# Redesigning a minibinder for kinetochore protein SPC25

The target is kinetochore protein SPC25 from the obscura group.

Target sequence: MKDINTKSLKQELNSVQGAHQHIIKFVDDTIESIEQAKSWPQSATALNERNLKLSKDHQEAQLEEQALQMRIDSLGKERNVEDAFACIVQNLHNLGCTLMPIRDADCKTLYMFDFGGNRSVTVQCNGGHINLIDMSPRRKNFTEIKMFLNQSQDLMGLITTLGMDDQ

Starting binder: MASFDEEEAEELLRILFGEDPEEVKEEAREEGIDTPRDILLFMADRLQENFEAWLEQLKSNGGDLLEALRRRYLN

In silico complex, binder last:
Amino acid sequence: MKDINTKSLKQELNSVQGAHQHIIKFVDDTIESIEQAKSWPQSATALNERNLKLSKDHQEAQLEEQALQMRIDSLGKERNVEDAFACIVQNLHNLGCTLMPIRDADCKTLYMFDFGGNRSVTVQCNGGHINLIDMSPRRKNFTEIKMFLNQSQDLMGLITTLGMDDQ
Amino acid sequence: MASFDEEEAEELLRILFGEDPEEVKEEAREEGIDTPRDILLFMADRLQENFEAWLEQLKSNGGDLLEALRRRYLN
């Protein structure tokens, strides 16, 4: 049978995640009260020894957890292609768009930049030269945008403007 | 877009930042980076650097640059 339940107090502390300092003070005050009320000869000594062992075991588990986390962080520094491109995709997402490569019937690669809300821009790269193929929804000044992209080749400016304009 | 390959990295360098991918790959080889996987990571690093430079340019010239782009594209 479990006669004394300092673990129940610690379970309450674990369940109350937003008040860390108040929980620590409550545990400390509770332990102090238990120690002050030591009129129990052998059982009080055994409880104190058990609490000290549990505290030591908890500290050792925390140190082991920290060591494992450092090993996880070290493995996460090992580079892989999927993570590197996830960062690139995230940069585009931070600008407000998602990139989708599209293979057309002529085996030329089209790139669709999706801005959400059924807004998109589709471009074609031909020999390093970028052409605007489509915008959805079609803007009144589509031809002007197409001509400007053709002349400037500033695709990054175009997608940034479209992605950040509709905040 | 289940897989990221050399052609995708090359095309992104070209279409987003106007870099010649063959020049970027040669830079990697000059640094002793010679496996296909590590060259691909080198190109991804270049893309990340370019995005960070673009974002810094927006922060440094923020309202003026973005407003000029809006006037040209969104009139």

Nothing here was measured: every structure and outcome came from computational prediction.

## Design 1: E8->D/R70->S

Binder E8 grazed target P101, while binder R70 lay against target T161 and formed a salt bridge with D165. In our computational screen, the replacements were predicted to leave binding about unchanged, so the starting binder remained the running best.

D8 paired with target R103, whereas S70 lost the D165 bridge and only brushed T161. The gain may have offset the loss, or neither bridge mattered much.

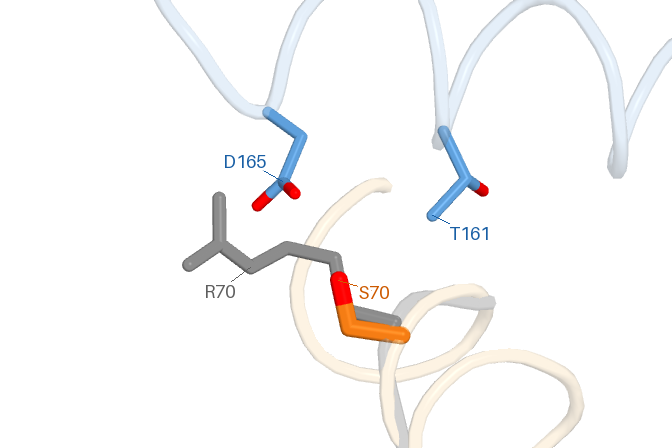
R70->S near target T161 and D165, with the old side chain gray, the new one orange and target residues blue. Here and below, any dashes link polar atoms that lie close in one sampled model; the text counts only contacts that most of the models share.

## Design 2: Q48->L/R70->Y

Binder Q48 hydrogen-bonded to target N91, and R70 contacted target T161 and D165. The variant was predicted to bind worse and was set aside.

L48 rested against target C87 and I88, and Y70 against T161 and D165, without the former polar bonds. The binder shifted, and its L12 left target L99. The bulkier hydrophobic surfaces may have disturbed how it sat, though neither replacement could be blamed individually.

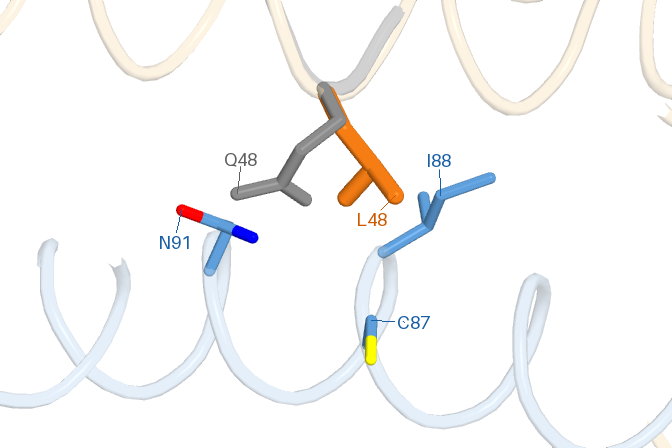
Q48->L near target C87, I88 and N91, with the old binder overlaid on the new pose.

## Design 3: E11->Q/L41->K

Binder E11 touched target Y111, and L41 touched target R79 and V81. The sequence containing both replacements bound more loosely in the model and was dropped.

Q11 retained the Y111 contact, and K41 additionally reached target N80 and A84. Placing a positive charge beside R79 and hydrophobic V81 may have been costly, as may removing the charge at binder position 11.

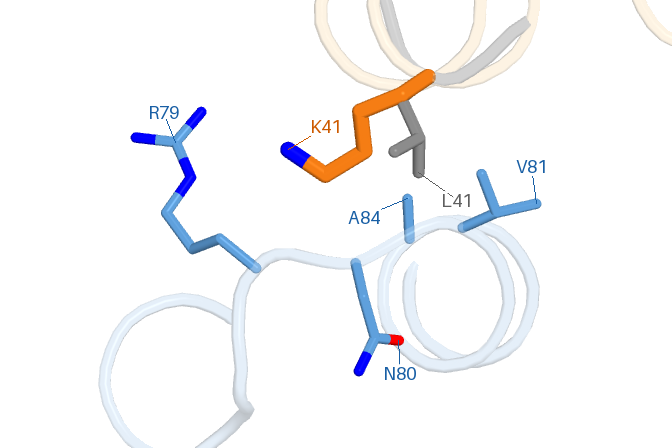
L41->K near target R79, N80, V81 and A84, with the old binder overlaid on the new pose.

## Design 4: L40->F/R72->W

Binder L40 sat against target V81 and F85, and R72 against target F148. Here the prediction was weaker binding, leaving the running best unchanged.

F40 exchanged F85 for target A84, while W72 still met F148. The larger rings thus bought little new contact, and W72 gave up a charge that may have suited nearby target D154.

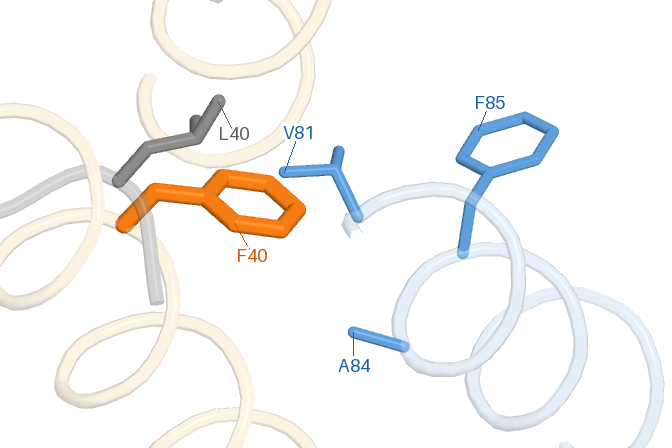
L40->F near target V81, A84 and F85.

## Design 5: L58->A/N75->F

Binder L58 leaned on target T160, and the terminal N75 skimmed target N141 and E144. The screen predicted that this pair would weaken binding, and it was discarded.

A58 had no lasting target contact, while F75 settled against N141. A ring beside a polar residue probably offered little compensation for the lost leucine packing.

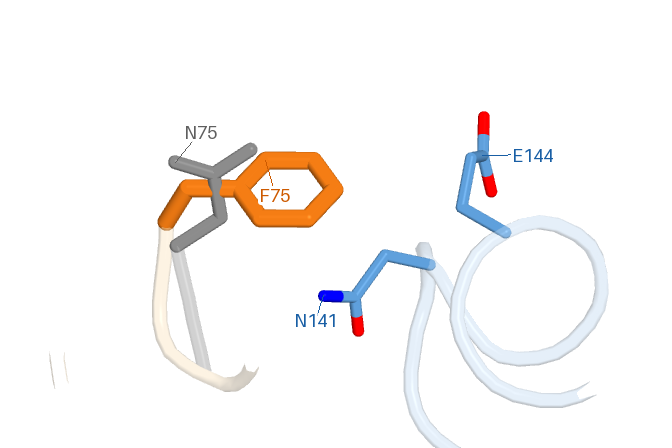
N75->F near target N141 and E144.

## Design 6: A44->F/Y73->W

Binder A44 only just reached target A84, F85 and I88. Binder Y73 contacted target I145, F148, G157 and L158, with hydrogen bonds from its backbone to N141 and to the backbone of D154. This variant was predicted to bind better and became the running best.

F44 nestled against target V81, A84, F85 and I88. W73 lost the hydrogen bonds but kept the packing, extending it to L149, D154 and T161. Both rings plausibly filled spare room on largely hydrophobic surfaces, although their contributions were not separated.

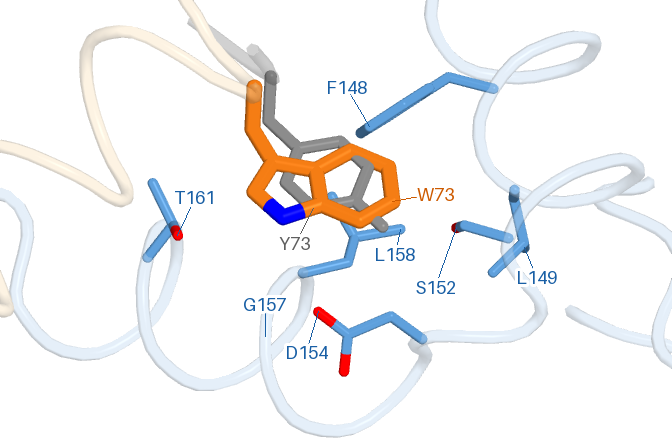
Y73->W among target F148, L149, S152, D154, G157, L158 and T161.

## Design 7: A2->P/D34->T

Binder loop residues A2 and D34 had no persistent contact with the target. The new sequence bound about as tightly in the model and was not adopted.

P2 and T34 also stayed clear of the target, which probably explained the tolerance.

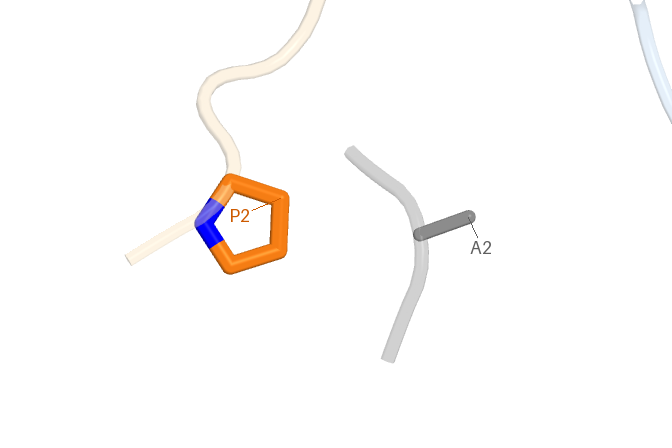
A2->P, with the old binder overlaid on the new pose and no target residue close enough to draw.

## Design 8: R14->Y/W73->M

Binder R14 touched target G128, and W73 spanned target I145, F148, L149, D154, G157, L158 and T161. The computed result was poorer binding, so design 6 remained the running best.

Y14 still touched G128, but M73 retained only T161. Elsewhere, binder L16 and F51 lost contact with target L155 and L95, respectively. Methionine is hydrophobic, but its slender, flexible chain probably could not substitute for a broad ring.

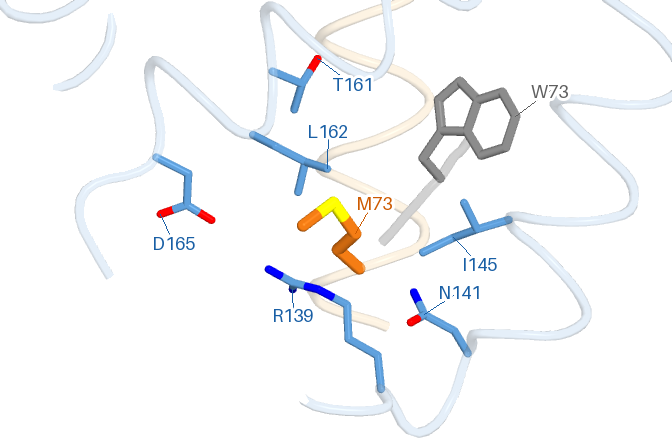
W73->M near target R139, N141, I145, T161, L162 and D165, with the old binder overlaid on the new pose.

## Design 9: M1->I/L16->Y

Binder M1 made no regular target contact, whereas L16 was tucked against target F113, L155 and M156. These replacements were predicted to weaken binding greatly and were rejected.

The binder could no longer be placed reliably, so its new contacts were unknown. Y16 was the likelier cause, since a larger ring bearing a hydroxyl would fit poorly into a snug hydrophobic site.

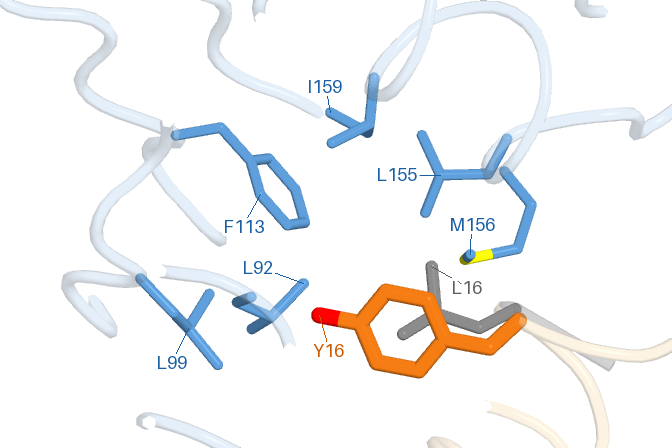
L16->Y near target L92, L99, F113, L155, M156 and I159.

## Design 10: Q48->S/W54->Y

Binder Q48 hydrogen-bonded to target N91. Binder W54 lay against target L95, M156 and T160, also hydrogen-bonding to T160. The variant was predicted to bind better and took over as the running best.

Y54 preserved those interactions, while S48 only grazed target A84, C87, I88 and N91. Binder S3 gained contact with target F85, and F4 with L99 and P101, although binder F51 left I88. Smaller side chains may have let the binder settle differently. The Q48 hydrogen bond appeared dispensable, so its loss alone was unlikely to explain design 2.

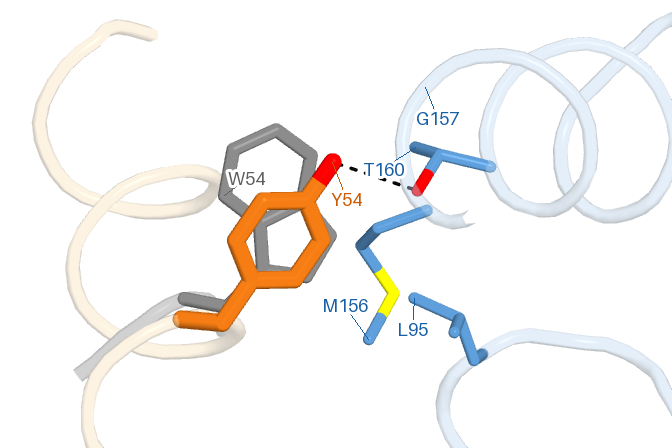
W54->Y near target L95, M156, G157 and T160.

## Design 11: E11->D/N61->S

Binder E11 hydrogen-bonded to target Y111 and touched Y111 and C125, while N61 had no steady partner on the target. The sequence with both replacements was predicted to bind more tightly and became the running best.

D11 kept the same interactions with a shorter side chain, S61 remained off the target, and binder I15 lost contact with Y111. The contacts did not explain the improvement.

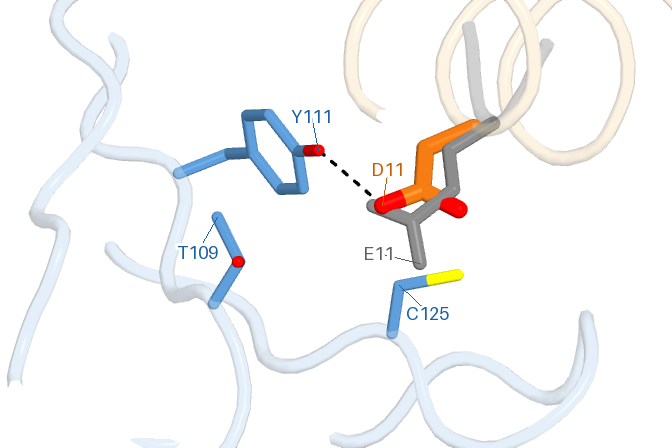
E11->D near target T109, Y111 and C125.

## Design 12: A2->P/L55->F

Binder A2 now brushed target F85, and L55 rested on target N94 and L95. Predicted binding came out about the same, so design 11 stayed the running best.

P2 still only brushed F85. F55 added target N91, but binder Y54 lost L95, suggesting that the ring merely traded one contact for another.

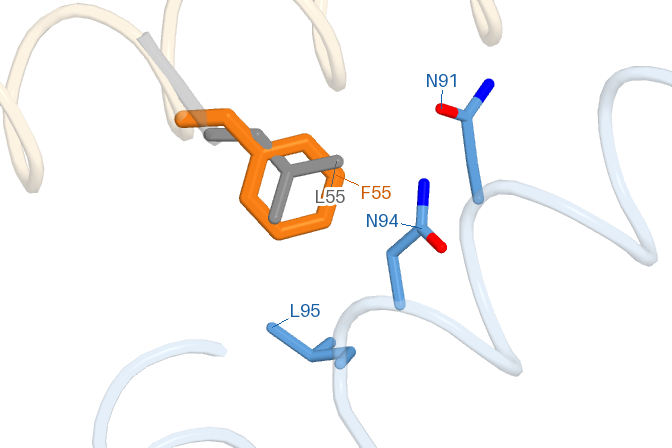
L55->F near target N91, N94 and L95.

## Design 13: F4->L/L55->F

Binder F4 contacted target F85, L99 and P101, and L55 contacted target N94 and L95. The screen predicted essentially unchanged binding, and the pair was not kept.

L4 held only F85, while F55 again gained N91 as binder Y54 lost L95. Since F55 had appeared neutral before, the longer reach of F4 probably contributed little.

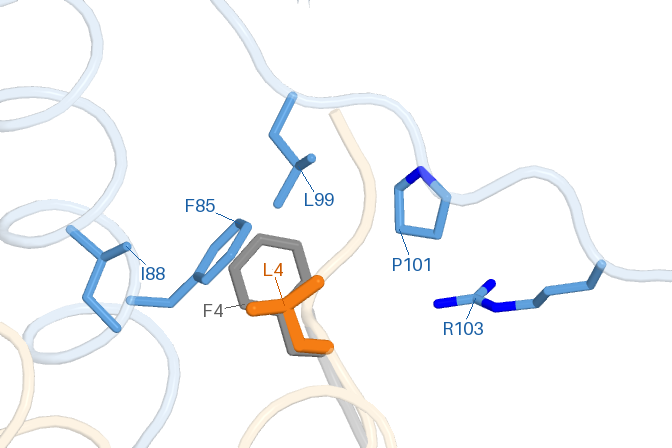
F4->L near target F85, I88, L99, P101 and R103.

## Design 14: S3->D/I15->M

Binder S3 touched target F85, and I15 sat against target C125, I130 and L155. The variant was predicted to bind about as well and was not carried forward.

M15 additionally reached target Y111 and F113. D3 kept F85 but brought its negative charge close to target E82, so repulsion may have cancelled any packing gain.

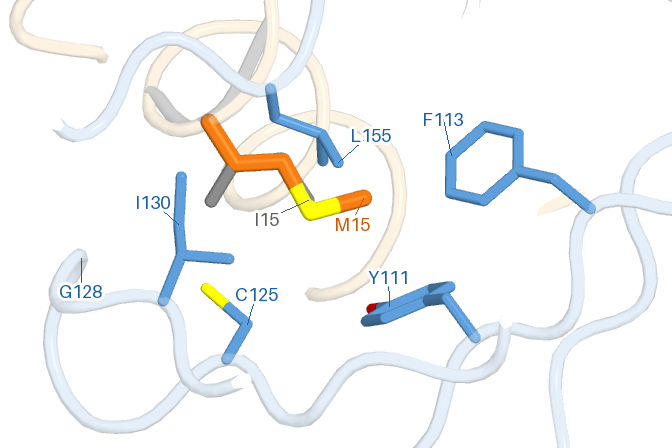
I15->M among target Y111, F113, C125, G128, I130 and L155.

## Design 15: M1->S/L55->F

Binder M1 lightly touched target F85, and L55 lay against target N94 and L95. This sequence bound with similar tightness in the model, and the running best stood.

S1 merely skimmed target E82, and F55 repeated its earlier trade. Similar outcomes with different partners suggested that phenylalanine at binder position 55 was tolerated without helping.

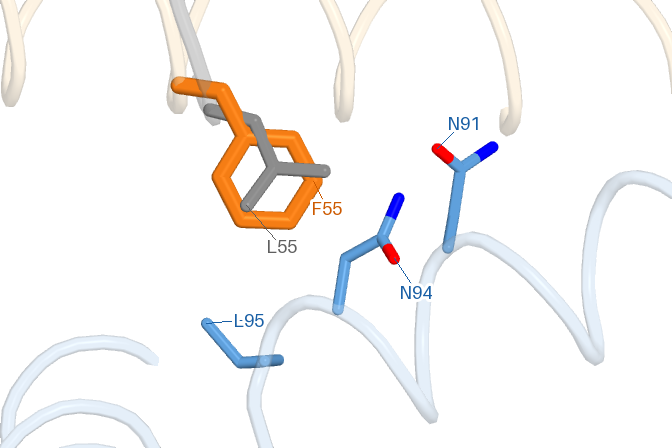
L55->F beside target N91, N94 and L95.

## Design 16: A2->L/L69->F

Binder A2 grazed target F85, and L69 covered target G157 and T160. Here the prediction showed little change in binding, and neither replacement was retained.

L2 and F69 met the same target residues, so their added bulk apparently found nothing new to fill. Binder D5 and E7 formed salt bridges with target R103, without evident benefit.

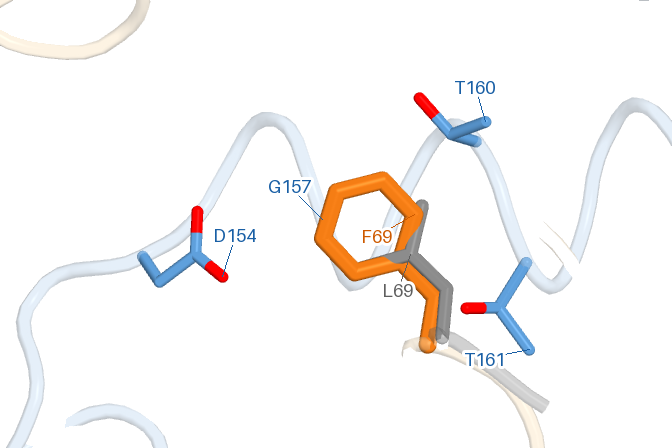
L69->F near target D154, G157, T160 and T161.

## Design 17: F44->I/L74->D

Binder F44 pressed against target A84, F85 and I88, and L74 against target T161. The replacements were predicted to weaken binding sharply and were not kept.

I44 touched the same residues, presumably covering them less fully. D74 lost steady target contact and introduced a negative charge in the region of target D165. Either could have been responsible, and the reappearing bridges from binder D5 and E7 to target R103 did not compensate.

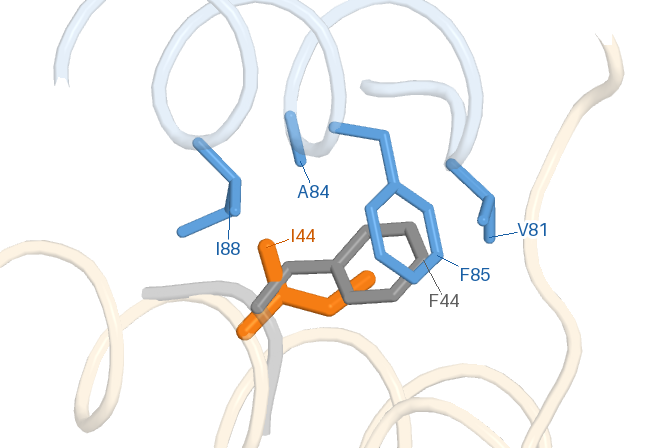
F44->I near target V81, A84, F85 and I88.

## The final design

Design 11 was the overall best, predicted to bind far better than the starting binder, with a confidently modelled interface. It carried E11->D/A44->F/Q48->S/W54->Y/N61->S/Y73->W.

Final binder: MASFDEEEAEDLLRILFGEDPEEVKEEAREEGIDTPRDILLFMFDRLSENFEAYLEQLKSSGGDLLEALRRRWLN

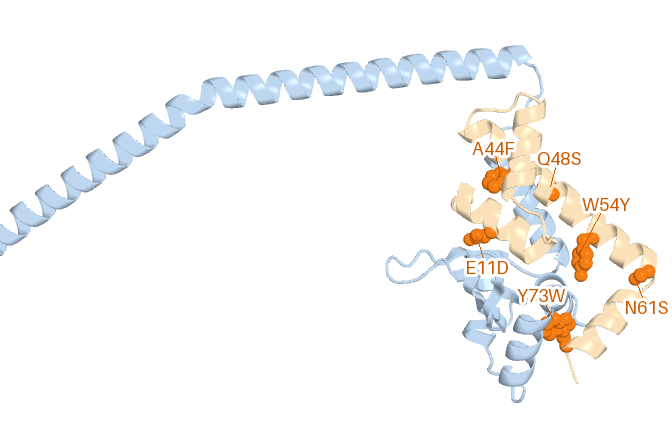
The final complex, with the target pale blue, the binder pale orange and side chains that differ from the start as orange spheres.

## What the predictions favor against SPC25

The predictions favor hydrophobic side chains sized to their sites. Binder position 44 suits phenylalanine against target A84, F85 and I88, and position 73 suits tryptophan across the surface around target I145, F148, L149 and L158. Leucine suits position 16, against target F113, L155 and M156. Binder I15 and F51 extend this packing, though F51 was never varied, and L41, L58 and L74 appear worth keeping.

Among polar contacts, the favored design has binder D11 hydrogen-bonded to target Y111 and Y54 to target T160, with a small serine at position 48. Extra salt bridges to target R103 brought no clear predicted gain, and binder positions 1 to 4, 55 and 69 tolerated the alternatives in the designs that could be placed.

The predictions argue against tyrosine at binder position 16, giving up the rings at 44 or 73, shrinking 58, adding charge at 41 or 74, and larger rings at 40 or 72. Because replacements came in pairs, each of these preferences remains an inference.